# Swaps in a minibinder against a Nocardia ESX-1 secretion-associated protein

The starting design was an 80-residue helical minibinder set against an ESX-1 secretion-associated protein from Nocardia.

Target sequence: MNTGESTSDDLYDQARGGTFRLDPAVARECATHFLHFADALDPQVEQSHSIQTLSGFGDFDSAHQLRTGFESKAVSLTETLTTLQSTALHLAAACLLAAGLIQHTDETHSRALLSARAGL

Starting design: SLSSKSKVATFLFGAMWYHKGSPSAKKNAIKGLENLLEGEDDPEAKEYIKEEIKEIKESSPDDKKSPEEIAKEAEKVLSS

Computed backbone of the complex, before any changes:
Amino acid sequence: MNTGESTSDDLYDQARGGTFRLDPAVARECATHFLHFADALDPQVEQSHSIQTLSGFGDFDSAHQLRTGFESKAVSLTETLTTLQSTALHLAAACLLAAGLIQHTDETHSRALLSARAGL
Amino acid sequence: SLSSKSKVATFLFGAMWYHKGSPSAKKNAIKGLENLLEGEDDPEAKEYIKEEIKEIKESSPDDKKSPEEIAKEAEKVLSS
Repeated sequence: MNTGESTSDDLYDQARGGTFRLDPAVARECATHFLHFADALDPQVEQSHSIQTLSGFGDFDSAHQLRTGFESKAVSLTETLTTLQSTALHLAAACLLAAGLIQHTDETHSRALLSARAGL
Repeated sequence: SLSSKSKVATFLFGAMWYHKGSPSAKKNAIKGLENLLEGEDDPEAKEYIKEEIKEIKESSPDDKKSPEEIAKEAEKVLSS
């Protein structure tokens, strides 16, 4: 087996491998914080989507160019926000896995599953 | 060299504290960062994590951040 180097991504893998362990109460609290943070970003994600479909500046050339610039910026913002959300869910799953409150499956990053196992 | 994934994980443990501003969030953020630090091999990433732990230990509930401010800071971290 090849030796791997630890990174922030490896916290989930460390939990799978048994080198990252948490007391269940601590794990539930940390997972709850990550889940609440991911949820708190939903309004910003929705707002960034609305910016992507911006209209109503009239039919002037300058309004078209301005809308195109806003739409390009909104796509970058949406990617930033959804990356934050997915990373927060990954960390929530790592915490619960580290405490034995979930097992690794294809569904370990589902908000519904993680919320149920965190006690929400 | 400090990877963007190490920065994002470090940032998110801090954001737990700065968003909530509660004693339990502070304790759990520090504990999570200490576990992250223990598993980190890169000296630059270790120092980055240590600096975040120090800043959190020195901060108070008055240092809470709005979701909007946290999102703006995250954009800087993710654009590295």

All structures and binding outcomes here were computed, and none was measured.

The binder's helix 1 lay along a largely hydrophobic surface, with V8, F11, L12, F13, A15 and M16 covering a patch that included the target's F34, F37, L84, T87 and L91. On either side, binder K5 formed a salt bridge with target D9, and binder K20 rested on target H33. Helix 2 hydrogen-bonded to target E29 through S24 and N28, while helix 4 added contacts through I70 and A74.

## M16->F, N35->Q and I70->V

Binder M16 lay against target C30, H33 and F34, binder N35 against target F20, and binder I70 against target F37. In comparison to the starting design, the binder carrying all three swaps showed a predicted loss of affinity. It could not be placed reliably on the target, and the loss could not be assigned to one swap.

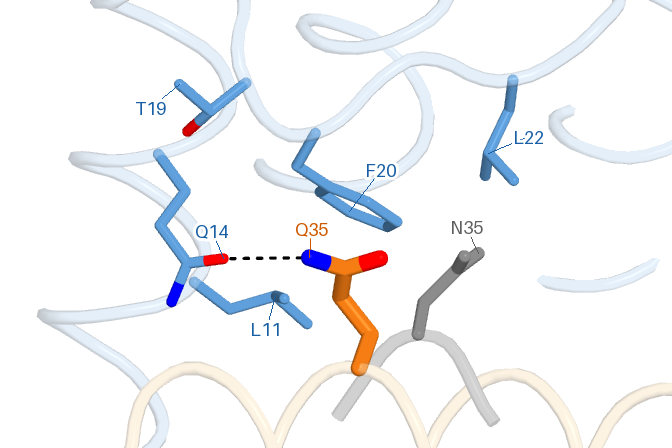
Binder N35->Q, with the old side chain in gray, the new one in orange, and target L11, Q14, T19, F20 and L22 in blue. Dashes in these pictures mark polar contacts in a single prediction; a bond that most other predictions lack is treated as absent in the text.

## M16->F

This variant changed only M16, the binder's contact with target C30, H33 and F34. In silico, its affinity declined relative to the starting design. Again no dependable pose emerged, so this swap was harmful even alone. A rigid ring probably fitted poorly where flexible methionine could bend around its neighbors.

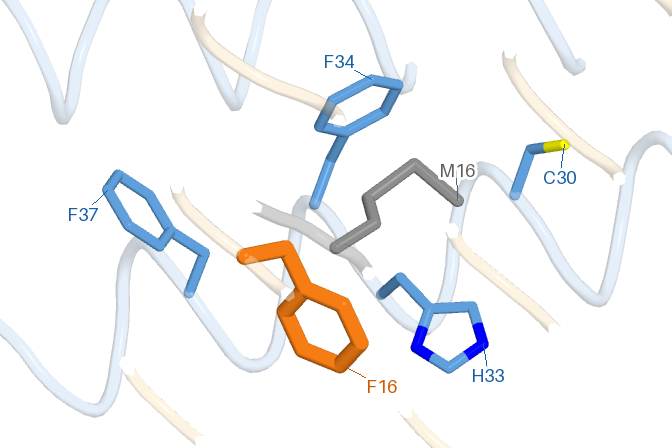
Binder M16->F beside target C30, H33, F34 and F37.

## F13->Y

Binder F13 nestled against target L11 and F34. The F13->Y variant's predicted binding underperformed the starting design, and its position on the target was uncertain. Tyrosine adds only a hydroxyl, which may have been costly to bury among nonpolar side chains.

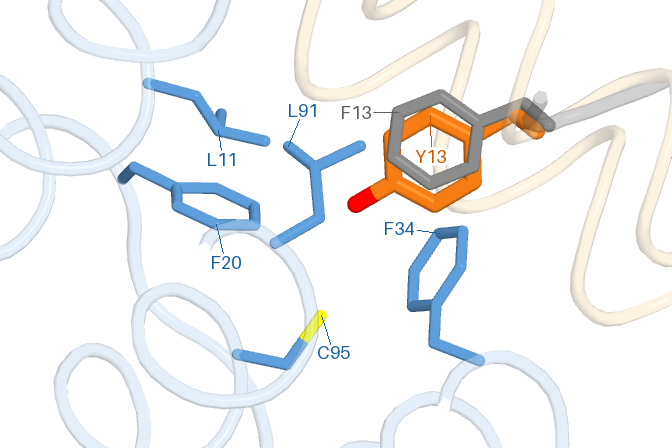
Binder F13->Y among target L11, F20, F34, L91 and C95.

## E40->W

E40, in a binder loop, only grazed target S6. The modelled result for E40->W against the target was a regression from the starting design. No clear binding mode was found, and so slight an original contact did not explain the loss.

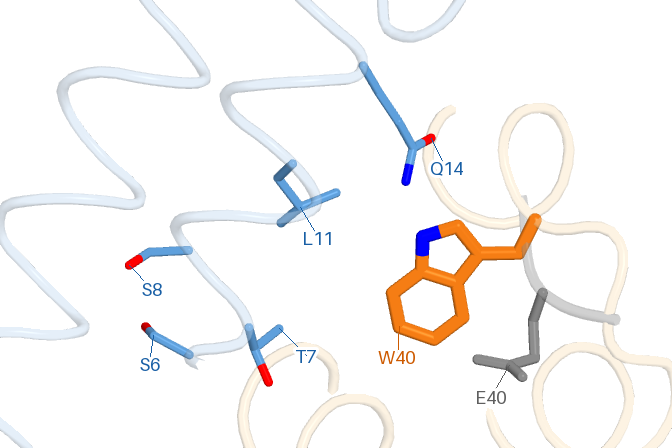
Binder E40->W near target S6, T7, S8, L11 and Q14.

## A74->R

A74, on the binder's helix 4, sat against target L84. In predicted binding, A74->R versus the starting design gave the advantage to the starting design. The variant found no convincing placement. A long, charged arginine was probably hard to accommodate where a methyl group had met a leucine.

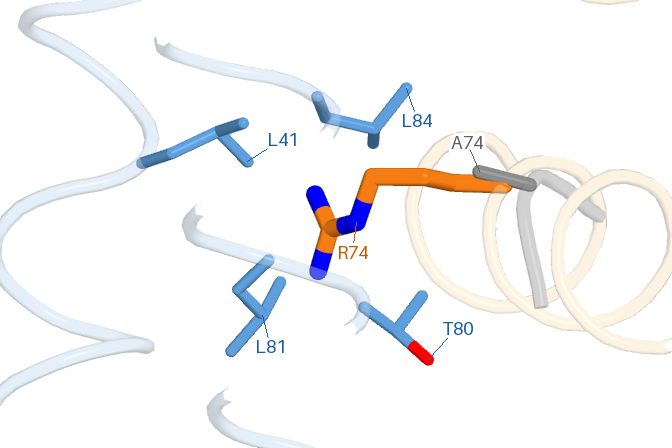
Binder A74->R, laid onto the earlier design's pose, with target L41, T80, L81 and L84.

## V8->Q, E68->K and S80->Q

Binder V8 touched target T87, while E68 and S80 had no lasting contact with the target. In comparison to the starting design, the binder carrying these swaps showed a gain in predicted affinity. All three were carried forward into the best design so far.

Q8 now hydrogen-bonded to target T87, K68 lay against target Q44, and Q80 remained unengaged. Binder L36 reached target L11, binder A71 met target Q44, and binder E75 formed a salt bridge with target K73, although A74 loosened from target L84. Better polar pairing around the hydrophobic patch may have helped, but no swap was tested alone.

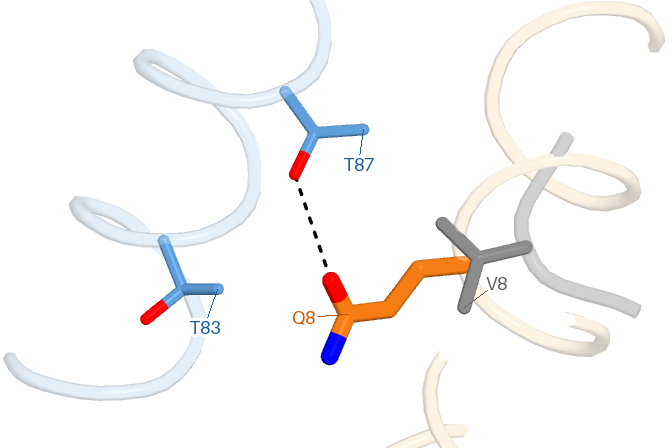
Binder V8->Q beside target T83 and T87.

## A25->G, N35->E and A74->K

Binder A25 brushed target H33, N35 rested on target F20, and A74 skimmed target T80 and L84. In silico, this variant's affinity declined relative to the best design so far.

G25 and E35 kept the same partners, and K74 settled against target L84. The binder shifted, however, losing contacts that included A15 with target F37 and N28 with target C30. Glycine may have weakened helix 2, or lysine, like arginine before it, may have been too long for position 74.

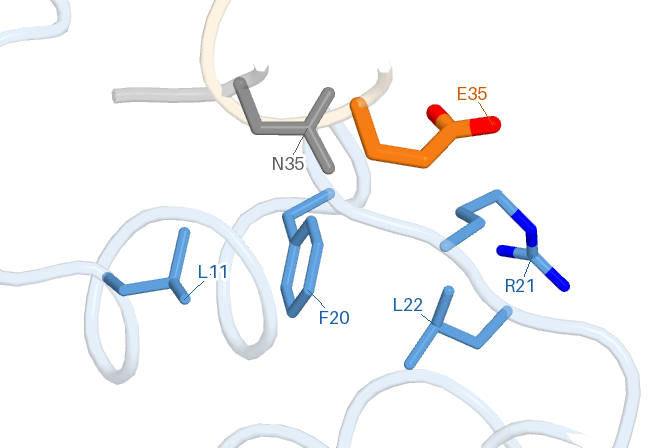
Binder N35->E with target L11, F20, R21 and L22.

## K20->E

K20, on the binder's helix 1, leaned on target H33. The K20->E variant's predicted binding far outperformed the best design so far, and the swap was kept.

E20 stayed against target H33 and added a hydrogen bond to target H36. Binder H19 also met target A40, and binder N35 hydrogen-bonded to the backbone of target R21, though S24 lost its bond to target E29. A carboxylate probably suited the two histidines better than lysine did, since histidine can donate hydrogen bonds and carry positive charge.

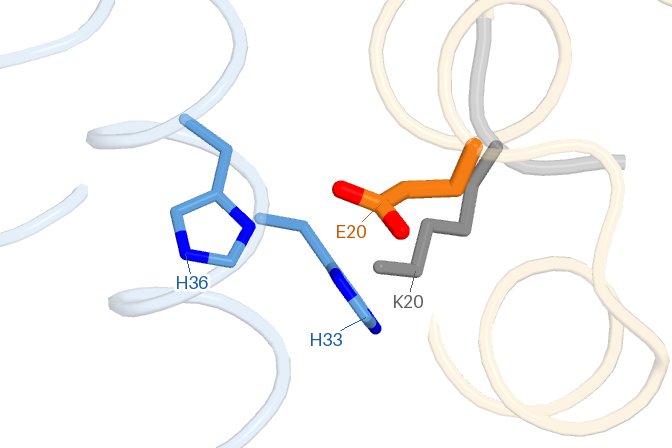
Binder K20->E beside target H33 and H36.

## E20->N, K31->W and E40->Q

Binder E20 engaged target H33 and H36, K31 touched target V26, and E40 had no stable partner. The modelled result for these three swaps was a large regression from the best design so far.

N20 lost the hydrogen bond and hardly reached target H33. W31 spread over target F20, L22 and C30, while binder M16 lost its contact with that cysteine. Q40 only grazed target D9. Removing the acid at position 20 was a plausible cause, though the tryptophan may also have disturbed the fit.

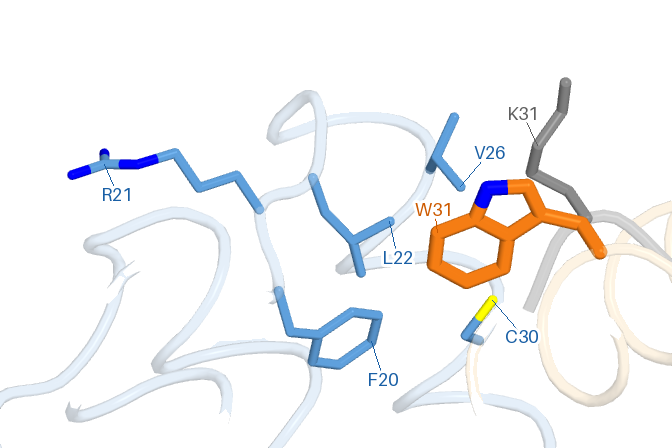
Binder K31->W with target F20, R21, L22, V26 and C30.

## F13->M

Binder F13 now sat among target L11, F34 and C95. In predicted binding, F13->M versus the best design so far went heavily against the variant.

Of those target partners, M13 kept only F34, and the binder moved on the surface. Together with the tyrosine result, this suggested a pocket suited to a broad, wholly nonpolar ring.

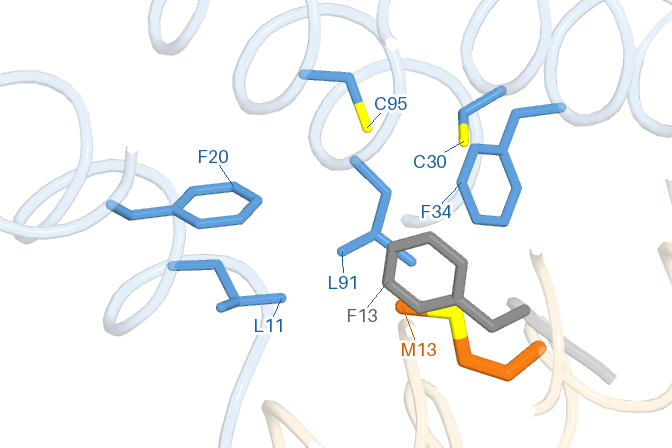
Binder F13->M among target L11, F20, C30, F34, L91 and C95.

## L12->K, N35->I and D41->E

Binder L12 contacted target F34, F37, T87, A88 and L91. N35 touched target F20 and L22 and bonded to the backbone of target R21, while binder D41 made no regular contact. In comparison to the best design so far, the binder carrying these swaps showed a large loss of predicted affinity.

No trustworthy pose was obtained. Burying a lysine charge in the hydrophobic patch was a likely cost, and isoleucine could offer no side-chain hydrogen bond, but the effects were not separated.

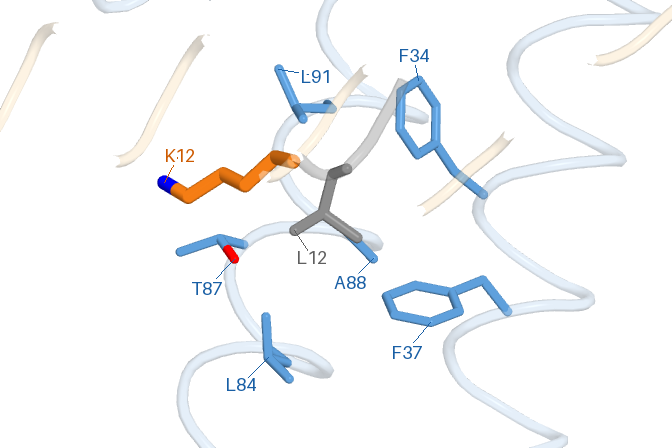
Binder L12->K among target F34, F37, L84, T87, A88 and L91.

## I70->W

I70, on the binder's helix 4, pressed against target F37. In silico, the I70->W variant's affinity declined sharply relative to the best design so far.

W70 still touched target F37. Binder P67 gained target Q44, and binder E75 lost target L77. These modest changes did not explain so large a drop, though the bulky indole may have strained the seating of helix 4.

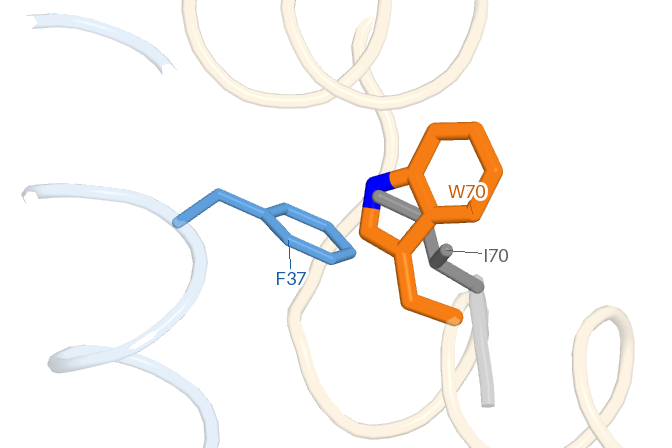
Binder I70->W beside target F37.

## N28->I

N28, on the binder's helix 2, touched target V26 and hydrogen-bonded to target E29. The N28->I variant's predicted binding fell far short of the best design so far.

I28 lay against target E29 and C30 without the hydrogen bond. The pose shifted, and binder F13 and M16 lost target C95 and C30, respectively. The amide had probably helped to position helix 2 by pairing with the target's carboxylate.

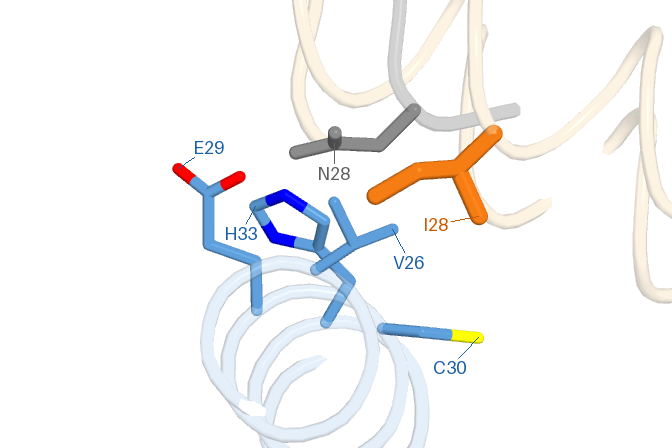
Binder N28->I with target V26, E29, C30 and H33.

## A15->I, E20->Q and D41->L

Binder A15 sat against target F37, E20 engaged target H33 and H36, and binder D41 had no consistent partner. The modelled result for this combination was a steep regression from the best design so far.

The complex could not be modelled with confidence. Branched isoleucine may have crowded target F37, and glutamine removed the charge at position 20, but neither effect was isolated.

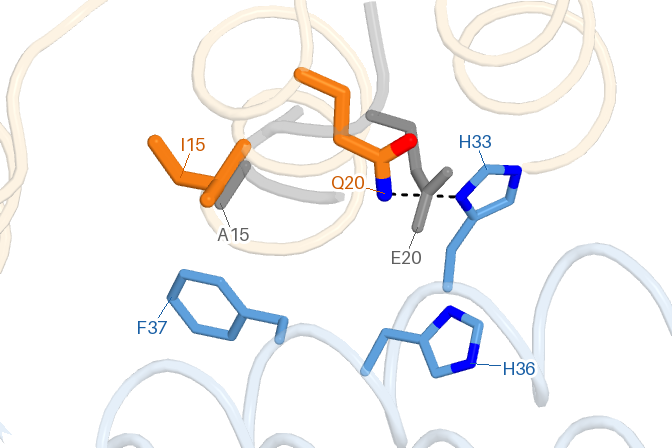
Binder E20->Q and A15->I with target H33, H36 and F37.

## L12->N

Binder L12 occupied the middle of the interface, touching target F34, F37, T87, A88 and L91. In predicted binding, L12->N versus the best design so far gave the advantage to the variant, and the swap was carried forward.

N12 kept target T87, A88 and L91 but released both phenylalanines. Binder Q8, F13 and K31 gained target T83, L91 and L22, respectively. Meanwhile, F13 lost target C95, M16 lost target C30, and E20 lost its hydrogen bond to target H36. These trades did not clearly explain the gain. A compact, neutral amide may have let the helix settle differently without burying a charge, as lysine would have.

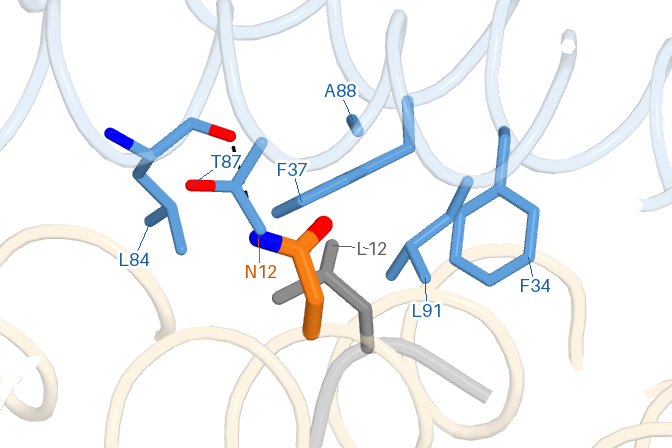
Binder L12->N among target F34, F37, L84, T87, A88 and L91.

## Q8->A

Binder Q8 now rested on target T83. In comparison to the best design so far, the binder carrying Q8->A showed a loss of predicted affinity. A8 only skimmed target T83, L84 and T87, which suggested that glutamine's reach was useful beside these threonines.

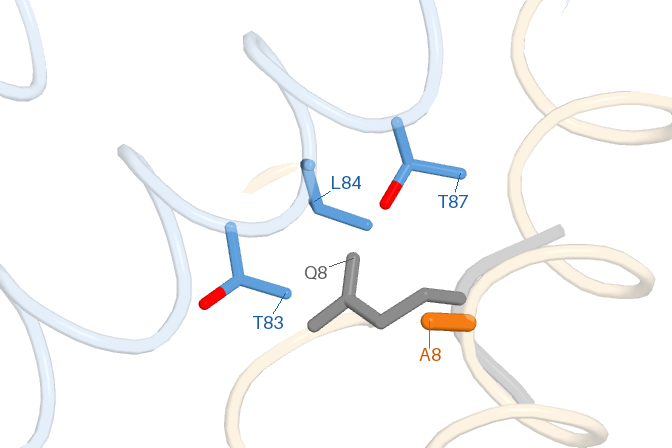
Binder Q8->A beside target T83, L84 and T87.

## G32->Y

G32, on the binder's helix 2, made only glancing contact with target L11. In silico, the G32->Y variant's affinity declined greatly relative to the best design so far. Its placement was unresolved. There was probably too little room for a ring where glycine had allowed close approach.

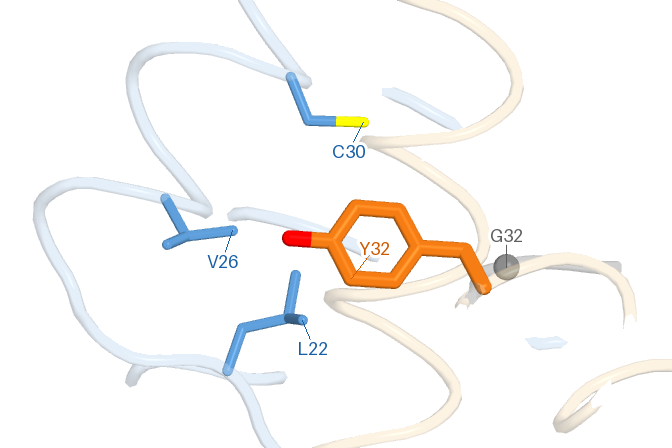
Binder G32->Y, laid onto the earlier design's pose, with target L22, V26 and C30.

## The final design: V8->Q, L12->N, K20->E, E68->K and S80->Q

The overall best design carried these five swaps. It had a confidently modelled interface and was predicted to bind far better than the start.

Final design: SLSSKSKQATFNFGAMWYHEGSPSAKKNAIKGLENLLEGEDDPEAKEYIKEEIKEIKESSPDDKKSPKEIAKEAEKVLSQ

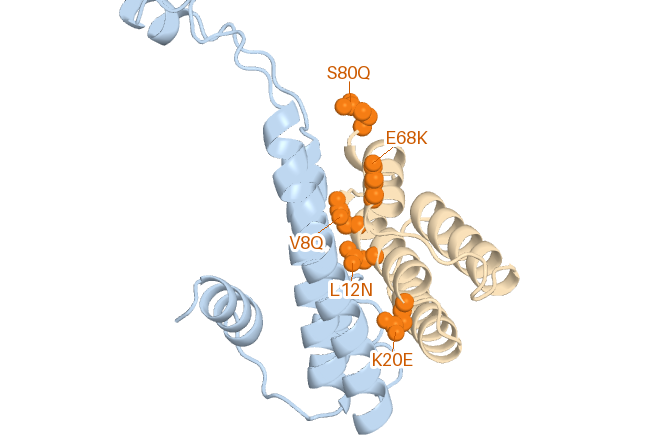
The whole final complex, with the target in pale blue, the binder in pale orange, and side chains that differ from the start as orange spheres.

## What this target wants from a binder

The predictions favored a mostly nonpolar face on helix 1: F11 on target L84, F13 among target L11, F34 and L91, a small A15 on target F37, and a flexible M16 on target H33 and F34. Shape appeared to matter, since even conservative swaps at positions 13 and 16 lowered predicted affinity. Position 12 was an exception to the nonpolar pattern, with neutral asparagine preferred to leucine.

Around that face, the predictions favored polar side chains: glutamine at position 8 by the target's threonines, asparagine at 28 bonding to target E29, and glutamate at 20 by target H33 and H36. The glutamate gave the largest predicted gain from a single swap, although its hydrogen bond did not persist in the final design. Helix 4 supplied supporting contacts, with I70 on target F37 and A74 on target L84. Binder K68 and Q80 were retained without a separate test of their value.

The predictions argued against larger aromatic side chains at binder positions 16, 32, 40 and 70, arginine at 74, isoleucine at 28, and trimming position 8 to alanine. Lysine at 12 or 74 and neutral amides at 20 also looked unfavorable, though they were tried only alongside other swaps.